The target is a YdhG-like domain-containing protein from Oceanospirillaceae: MSDSWKPVTYVQLINLMSHNESQLEESFRPFWNAIRLPAAELWQQHPWGNEGCGFWVLATAGRHCIYYNDLTEGFSVGQFERWGHIINYQKSKAGLQHAIDSLLQQEPLTESA

The starting binder is an antibody Fv, with heavy and light variable domains: VH: QVQLVQSGAEVKKPGASVKVSCKASGYNLTRPVLHWVRQAPGQGLEWMGYIIPKFGFTNYHQNFKDRVTMTRDTSISTAYMELSRLRSDDTAVYYCARLILRLGRIVGFDPWGQGTTVTVSS VL: DIVMSQSPSSLSASVGDRVTITCKSSQSLYDSASGLNKLAWYQQKPGKSPKLLIYWADNLESGVPDRFSGSGSGTDFTLTISSLQPEDFATYYCQQRRSGRTFGQGTKLEIK

Predicted starting complex, target first:
Amino acid sequence: MSDSWKPVTYVQLINLMSHNESQLEESFRPFWNAIRLPAAELWQQHPWGNEGCGFWVLATAGRHCIYYNDLTEGFSVGQFERWGHIINYQKSKAGLQHAIDSLLQQEPLTESA
Amino acid sequence: QVQLVQSGAEVKKPGASVKVSCKASGYNLTRPVLHWVRQAPGQGLEWMGYIIPKFGFTNYHQNFKDRVTMTRDTSISTAYMELSRLRSDDTAVYYCARLILRLGRIVGFDPWGQGTTVTVSS
Amino acid sequence: DIVMSQSPSSLSASVGDRVTITCKSSQSLYDSASGLNKLAWYQQKPGKSPKLLIYWADNLESGVPDRFSGSGSGTDFTLTISSLQPEDFATYYCQQRRSGRTFGQGTKLEIK
């Protein structure tokens, strides 16, 4: 894999987030609001994003983050030790609610082909 | 075996507080989200709120938010629910319950604790 | 809060009977993003904690006998016991989780 890909634009991200946030279980909205970043941040990732590309990170809780994986078109849970660098990222086609559930339960996100 | 074992029955006077414990065994208390539900005698079930033990985050139903405090001590795998300024209509069985998922989606509560009877009488 | 109304509040039935309990919500429980109806059914025997029977309206929880089934979508849901057994006499609750968490008032199933 050496394909040059680009993350979704910020406008596209906001539309994705607006739709997915509208689908959240209401009882978890306070938690989401507490962990959500003030503005999404683009975090660079090896082997992806070496040339200024990366994943949009939406939220952090402890040493975990929730980000949008443009390659798989889904929300994912990642780990970080240093701000701006996702250590343990995974494939995901899941919506935001599923990513939040995974964060809370720390269950692996499973991607089907 | 996954279990939630709660503290024993309590008798309290109006104006007092009660703290019910819920000890998890057979799984890690930092997972999953833990809910509290009560049931007054001869009545249905009433959801009180939840705690996310990993982060200490709590969310309470509006009816309880001024009087309920949910905490945990992950080192002993135990969660707590404290209800203050007790009234006679707080007489109920109090349950803790684990939120479960299937395929990364929320299913419901399983298991439940055995329940803790709290009686508030003068 | 979404109001959950169960019908009937109680009923008497004999072993072997087919039993139907209904649950109606004040708002749709269908989530188009997930494709799920966010409704569960619980069984509670006297002196015991509730037990999960059915999730997502029609999915049977592991270890629950297949005489139990759930159906419905949107605002109208049904729990059916196809052939009532002695151990099925209990109170049954529906619960929504589309917005907050609300239980129905319960349906008490008694032996006739």
């Amino acid at each position: 894999m050496s394909d040059s890909w680009k993350p979704v634009t910020y406008v596209q991200l906001i539309n994705l987030m607006s739709h997915n946030e509208s689908q959240l279980e209401e009882s978890f909205r306070p938690f989401w609001n507490a962990i959500r970043l003030p503005a999404a941040e683009l975090w660079q990732q090896h082997p992806w994003g070496n040339e200024g590309c990366g994943f949009w990170v939406l939220a952090t809780a402890g040493r975990h983050c929730i980000y949008y994986n443009d390659l798989t078109e889904g929300f994912s849970v990642g780990q970080f030790e240093r701000w701006g660098h996702i250590i343990n990222y995974q494939k995901s086609k899941a919506g935001l609610q599923h990513a939040i559930d995974s964060l809370l339960q720390q269950e692996p996100l499973t991607e089907s082909a | 075996q996954v279990q939630l074992v709660q503290s024993g029955a309590e008798v309290k006077k109006p104006g007092a507080s009660v703290k019910v414990s819920c000890k998890a065994s057979g799984y890690n208390l930092t997972r999953p989200v833990l809910h509290w539900v009560r049931q007054a005698p001869g009545q249905g079930l009433e959801w009180m709120g939840y705690i996310i033990p990993k982060f200490g985050f709590t969310n309470y139903h509006q009816n309880f938010k001024d009087r309920v405090t949910m905490t945990r001590d992950t080192s002993i795998s135990t969660a707590y629910m404290e209800l203050s300024r007790l009234r006679s209509d707080d007489t109920a069985v109090y349950y803790c319950a684990r939120l479960i998922l299937r395929l990364g989606r929320i299913v419901g509560f399983d298991p439940w604790g055995q329940g803790t009877t709290v009686t508030v009488s003068s | 809060d979404i109001v959950m109304s169960q019908s009937p509040s109680s009923l008497s039935a004999s072993v072997g009977d087919r039993v139907t309990i209904t649950c109606k919500s004040s708002q749709s429980l269908y989530d188009s993003a997930s494709g799920l109806n966010k409704l569960a059914w619980y069984q509670q025997k006297p002196g015991k904690s509730p037990k999960l029977l059915i999730y997502w309206a029609d999915n049977l929880e592991s270890g629950v006998p297949d005489r139990f089934s759930g159906s419905g979508s949107g605002t109208d849901f049904t729990l059916t016991i196809s052939s009532l057994q002695p151990e099925d006499f209990a109170t049954y609750y529906c619960q929504q989780r589309r917005s907050g968490r609300t239980f129905g008032q319960g349906t008490k199933l008694e032996i006739k």

The site is mostly helical. It brings together target residues S22 to A34 and Q97 to P108, along with A61, G62 and H64. Target F28, P30, F31, L103 and L104 offer nonpolar surface, while E25, D101 and E107 carry negative charge. Numbering runs sequentially along each chain rather than by an antibody scheme, and binder residues are labeled heavy or light. All structures and binding effects here are computed, and none has been tested by experiment.

Each mutant is compared with the baseline, the best design so far, which at first is the starting Fv.

Heavy F57R with heavy L101K is predicted to weaken binding greatly. In the baseline, heavy F57 in CDR-H2 lies against target P30, F31 and A34, and heavy L101 in CDR-H3 touches target D101 and Q105. Both mutations put a charge where a nonpolar side chain makes contact, which may carry a desolvation cost. The mutant has no reliable bound model, and the two effects cannot be separated.

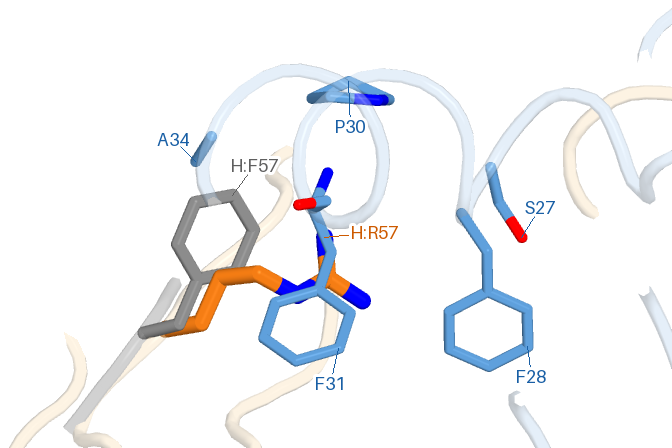
Heavy F57R, laid onto the baseline pose near target P30, F31 and A34, with the old side chain gray, the new one orange and target residues blue. In every panel, a dashed line is a polar contact in that particular model; the text counts only contacts that most of the models share.

Heavy T30I with heavy F57L comes out far behind in the prediction. Heavy T30 in CDR-H1 only grazes target L104, so the loss of the well-packed heavy F57 ring is the likelier cause. Leucine stays nonpolar but offers less surface and a different shape. This remains an inference, since the mutations come together and the mutant's placement is uncertain.

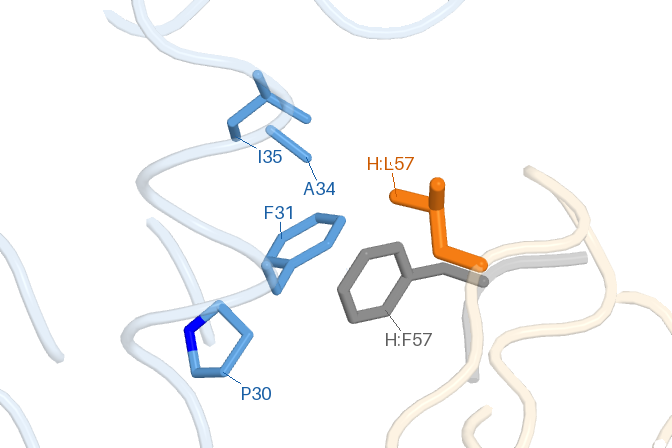
Heavy F57L beside target P30, F31, A34 and I35.

Heavy K54Q leaves predicted binding about the same. This CDR-H2 lysine rests against target Q106, whereas the glutamine meets target P108, and neighboring heavy F55 loses its contact with target L103. A long polar side chain seems to serve here with or without a charge. The baseline keeps its lysine.

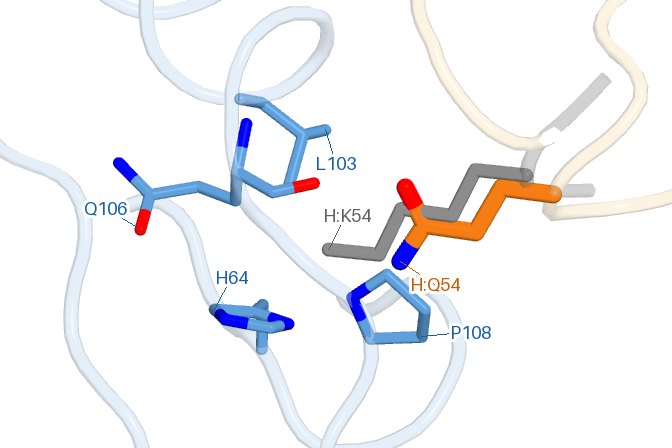
Heavy K54Q with target H64, L103, Q106 and P108.

Heavy Y50G with heavy R105L is predicted to weaken binding sharply. Heavy Y50 in CDR-H2 lies against target S27 and hydrogen-bonds to its backbone, while heavy R105 in CDR-H3 has no consistent partner in this baseline. Glycine removes both the tyrosine ring and its hydroxyl, plausibly leaving a gap. No dependable pose emerges, and either mutation may contribute.

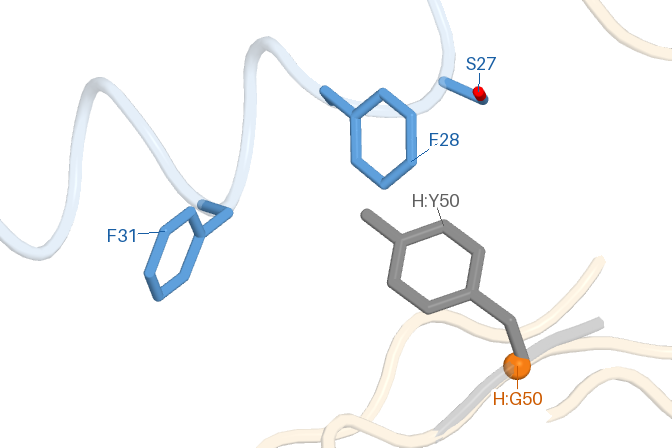
Heavy Y50G, laid onto the baseline pose, near target S27, F28 and F31.

Heavy G104K with light D31L falls far behind in the prediction. Heavy G104 in CDR-H3 just brushes target H98 and D101, and light D31 in CDR-L1 makes no lasting contact. These sparse contacts do not explain the loss, and the mutant cannot be placed with confidence. A long lysine may simply be hard to accommodate where glycine sits.

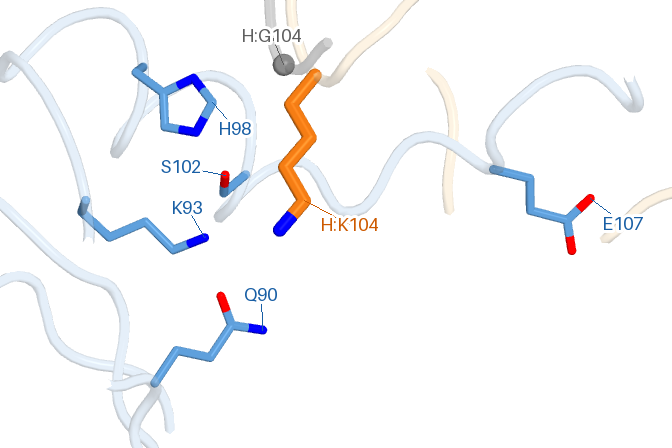
Heavy G104K with target Q90, K93, H98, S102 and E107.

Heavy P32G is predicted to strengthen binding greatly. The CDR-H1 proline rests on target Q105, whereas the glycine forms a backbone-to-backbone hydrogen bond with target L104. Proline has no amide hydrogen and restricts the main chain; glycine restores that hydrogen and allows a close approach, which probably lets the backbones pair. Elsewhere, heavy L101 gains contact with target Q106, and light R101 gains a hydrogen bond to target S27. The mutant gives up the salt bridge from light R97 to target E25 and the hydrogen bond from light S99 to target E26, yet it becomes the baseline.

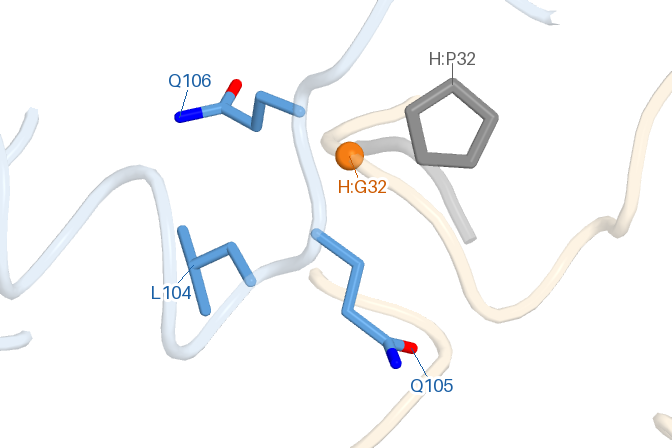
Heavy P32G beside target L104, Q105 and Q106.

Heavy Y27P with heavy I106M comes out far behind this new baseline in the prediction. Heavy I106 in CDR-H3 contacts target E25 and F28 and makes a backbone hydrogen bond to E25. Methionine still reaches F28, but its other contacts move to target D101 as the whole pose shifts. Heavy position 27 has no steady contact before or after, although proline could reshape CDR-H1. Either mutation might drive the shift.

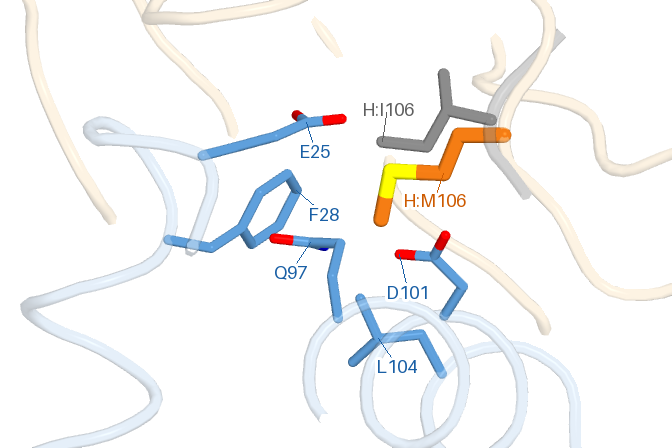
Heavy I106M, with the old binder laid onto the new pose, near target E25, F28 and D101.

Heavy R31Q is predicted to weaken binding. The CDR-H1 arginine lies along target Q105 and forms a salt bridge with target E107. Glutamine, shorter and neutral, only skims target L104, Q105 and Q106. Light R97 regains its salt bridge with target E25, but that apparently cannot make up for the lost reach and charge.

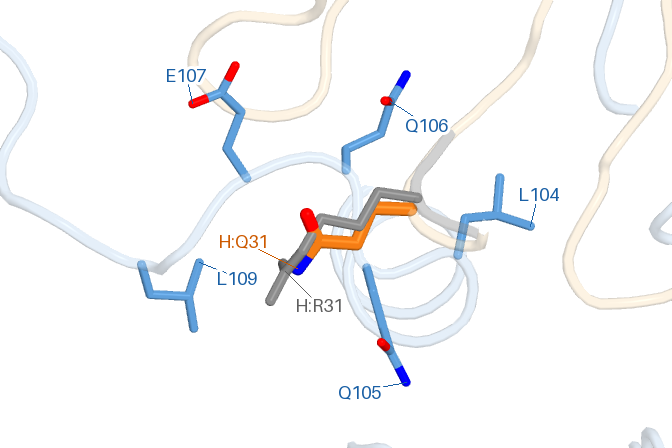
Heavy R31Q with target L104, Q105, Q106 and E107.

With heavy I106S, the design comes out behind in the prediction. Serine keeps only a faint contact with target E25, losing the isoleucine's backbone hydrogen bond and its packing against target F28. E25 also trades its salt bridge with light K38 for one with light R101. The branched nonpolar side chain probably helps seat this part of the loop.

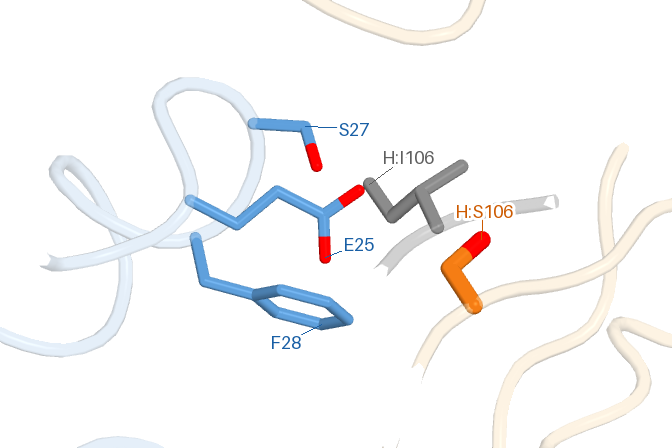
Heavy I106S near target E25, S27 and F28.

Heavy F55L is predicted to weaken binding by a wide margin. The CDR-H2 phenylalanine sits among target F31, A61, L103 and L104, a nonpolar patch assembled from distant parts of the sequence. The mutant yields no trustworthy pose. Because this mutation comes alone, it suggests that hydrophobicity is not enough here and that the ring's size and flat shape matter.

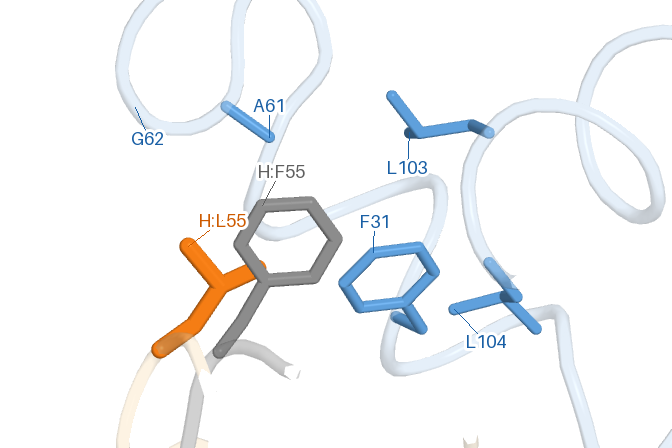
Heavy F55L with target F31, A61, G62, L103 and L104.

Heavy K54V with heavy G104R ends up behind in the prediction. In this baseline, heavy K54 hydrogen-bonds to the backbone of target L103, whereas valine finds no regular partner. Arginine at heavy 104 only grazes target H98 and D101, adding bulk with little more contact than glycine. Heavy Y50 gains contact with target F28 and light R97 pairs with target E25, but light R101 loses its bond to target S27. Neither mutation can be blamed alone.

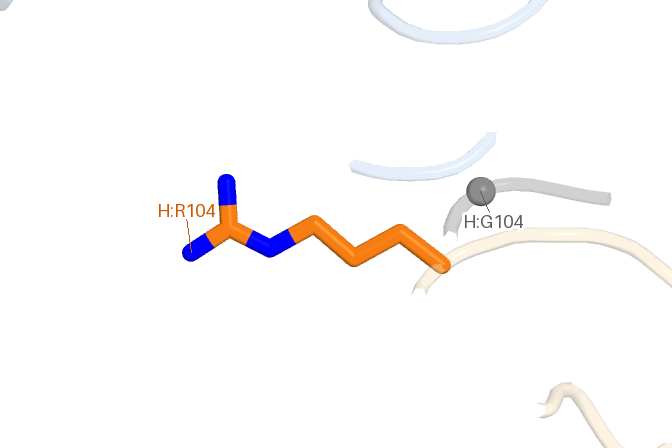
Heavy G104R, with the old binder laid onto the new pose.

Heavy G32F is predicted to weaken binding severely. The backbone hydrogen bond with target L104 disappears, and the new ring scarcely reaches target Q105. The pose shifts, rearranging the contacts of heavy R31 and K54 and breaking those from heavy L101 to target Q106 and from light R101 to target S27. With both proline and phenylalanine trailing glycine, this position seems to have little room for a side chain.

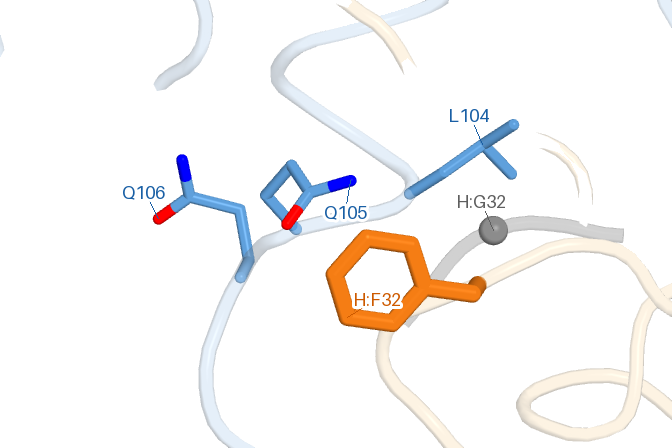
Heavy G32F beside target L104, Q105 and Q106.

Heavy R105I lands far behind in the prediction. In the current baseline, this arginine donates a hydrogen bond to the backbone of target Q23. The shorter isoleucine side chain has no donor and keeps no stable contact, so the loop likely loses an anchor. A residue that looks idle in the starting design can thus matter in a later one.

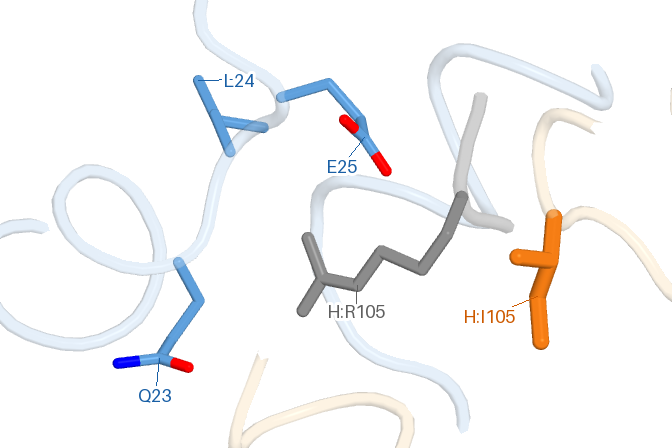
Heavy R105I near target Q23, L24 and E25.

Light R101F comes out ahead in the prediction. This CDR-L3 position exchanges a hydrogen bond to target S27 for packing against the same residue. Heavy R31 also gains a hydrogen bond to the backbone of target Q105, and heavy L103 a backbone hydrogen bond to target H98. The ring may cover this spot without the cost of partly burying a charge, helping the heavy loops settle. The mutation joins heavy P32G in the baseline.

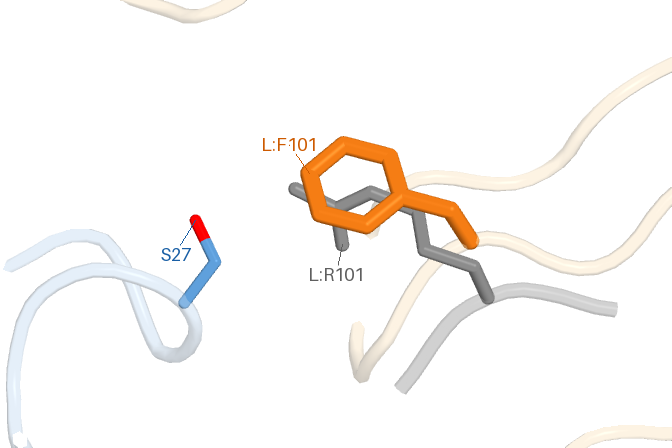
Light R101F beside target S27.

Heavy I52M makes little difference to predicted binding. The CDR-H2 isoleucine contacts target F31 and L104, and methionine keeps both while also reaching target F28. The added contact may be offset by the cost of ordering a more flexible side chain. Isoleucine stays in the baseline.

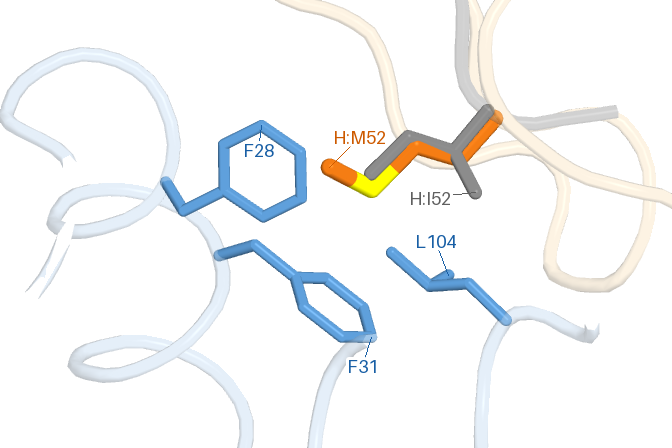
Heavy I52M with target F28, F31 and L104.

Heavy G104A with light R97V is predicted to strengthen binding. Where glycine makes only glancing contact, heavy A104 nestles against target Q97, H98 and D101 and forms a backbone hydrogen bond to Q97. A methyl group may fill the space and steady the loop where lysine and arginine are too long. Light position 97 in CDR-L3 only brushes target E25 before and after. Light G100 gains a backbone hydrogen bond to target S27, although heavy L103 loses its bond to target H98 and light D31 comes close to the like charge of target E25. The alanine's contacts are suggestive, but the credit belongs to the pair, and both are kept.

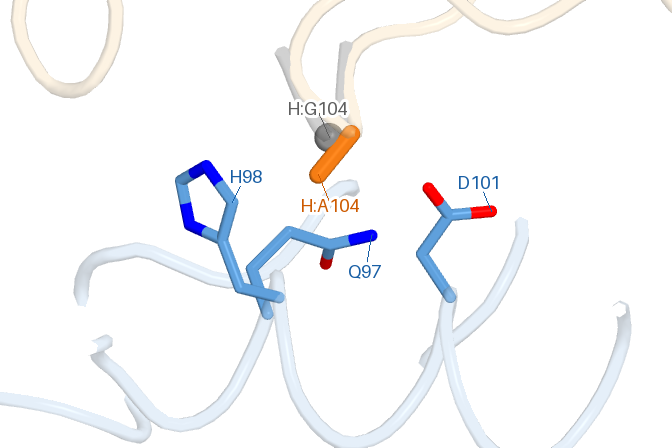
Heavy G104A with target Q97, H98 and D101.

The best design overall carries heavy P32G, heavy G104A, light R97V and light R101F. It has a confidently modeled interface and comes out far ahead of the start in the prediction. Its sequence is: VH: QVQLVQSGAEVKKPGASVKVSCKASGYNLTRGVLHWVRQAPGQGLEWMGYIIPKFGFTNYHQNFKDRVTMTRDTSISTAYMELSRLRSDDTAVYYCARLILRLARIVGFDPWGQGTTVTVSS VL: DIVMSQSPSSLSASVGDRVTITCKSSQSLYDSASGLNKLAWYQQKPGKSPKLLIYWADNLESGVPDRFSGSGSGTDFTLTISSLQPEDFATYYCQQVRSGFTFGQGTKLEIK

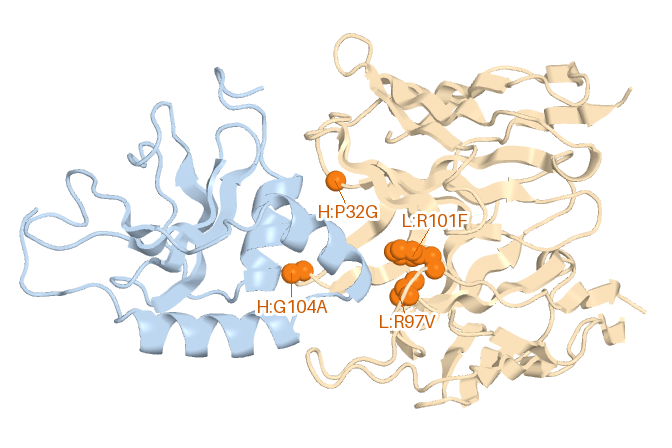
The final complex, with the target pale blue, the binder pale orange and the side chains that differ from the start as orange spheres.

Against this target, the predictions favor a nonpolar center supplied by CDR-H2. Heavy 55 calls for an aromatic ring against target F31, A61, L103 and L104, while heavy 52 accepts isoleucine or methionine. Heavy F57 and Y50 also look worth keeping, though that evidence comes from paired mutations. Nearby, the predictions prefer isoleucine at heavy 106, beside target E25, and phenylalanine over arginine at light 101, against target S27.

Around this center, they favor long polar side chains that reach the target's backbone and acidic groups. In the final model, heavy R31 bonds to the backbone of target Q105 and pairs with E107, and heavy R105 does the same with target Q23 and E25. Heavy 54 tolerates lysine or glutamine, at least in the starting design. Where the loops approach the helix spanning target Q97 to Q105, small residues fare best: glycine at heavy 32 and, together with light V97, alanine at heavy 104. The predictions argue against proline or a bulky ring at heavy 32, against shrinking the central aromatic residues, against removing the anchoring arginines and, less certainly, against long charged side chains at heavy 104.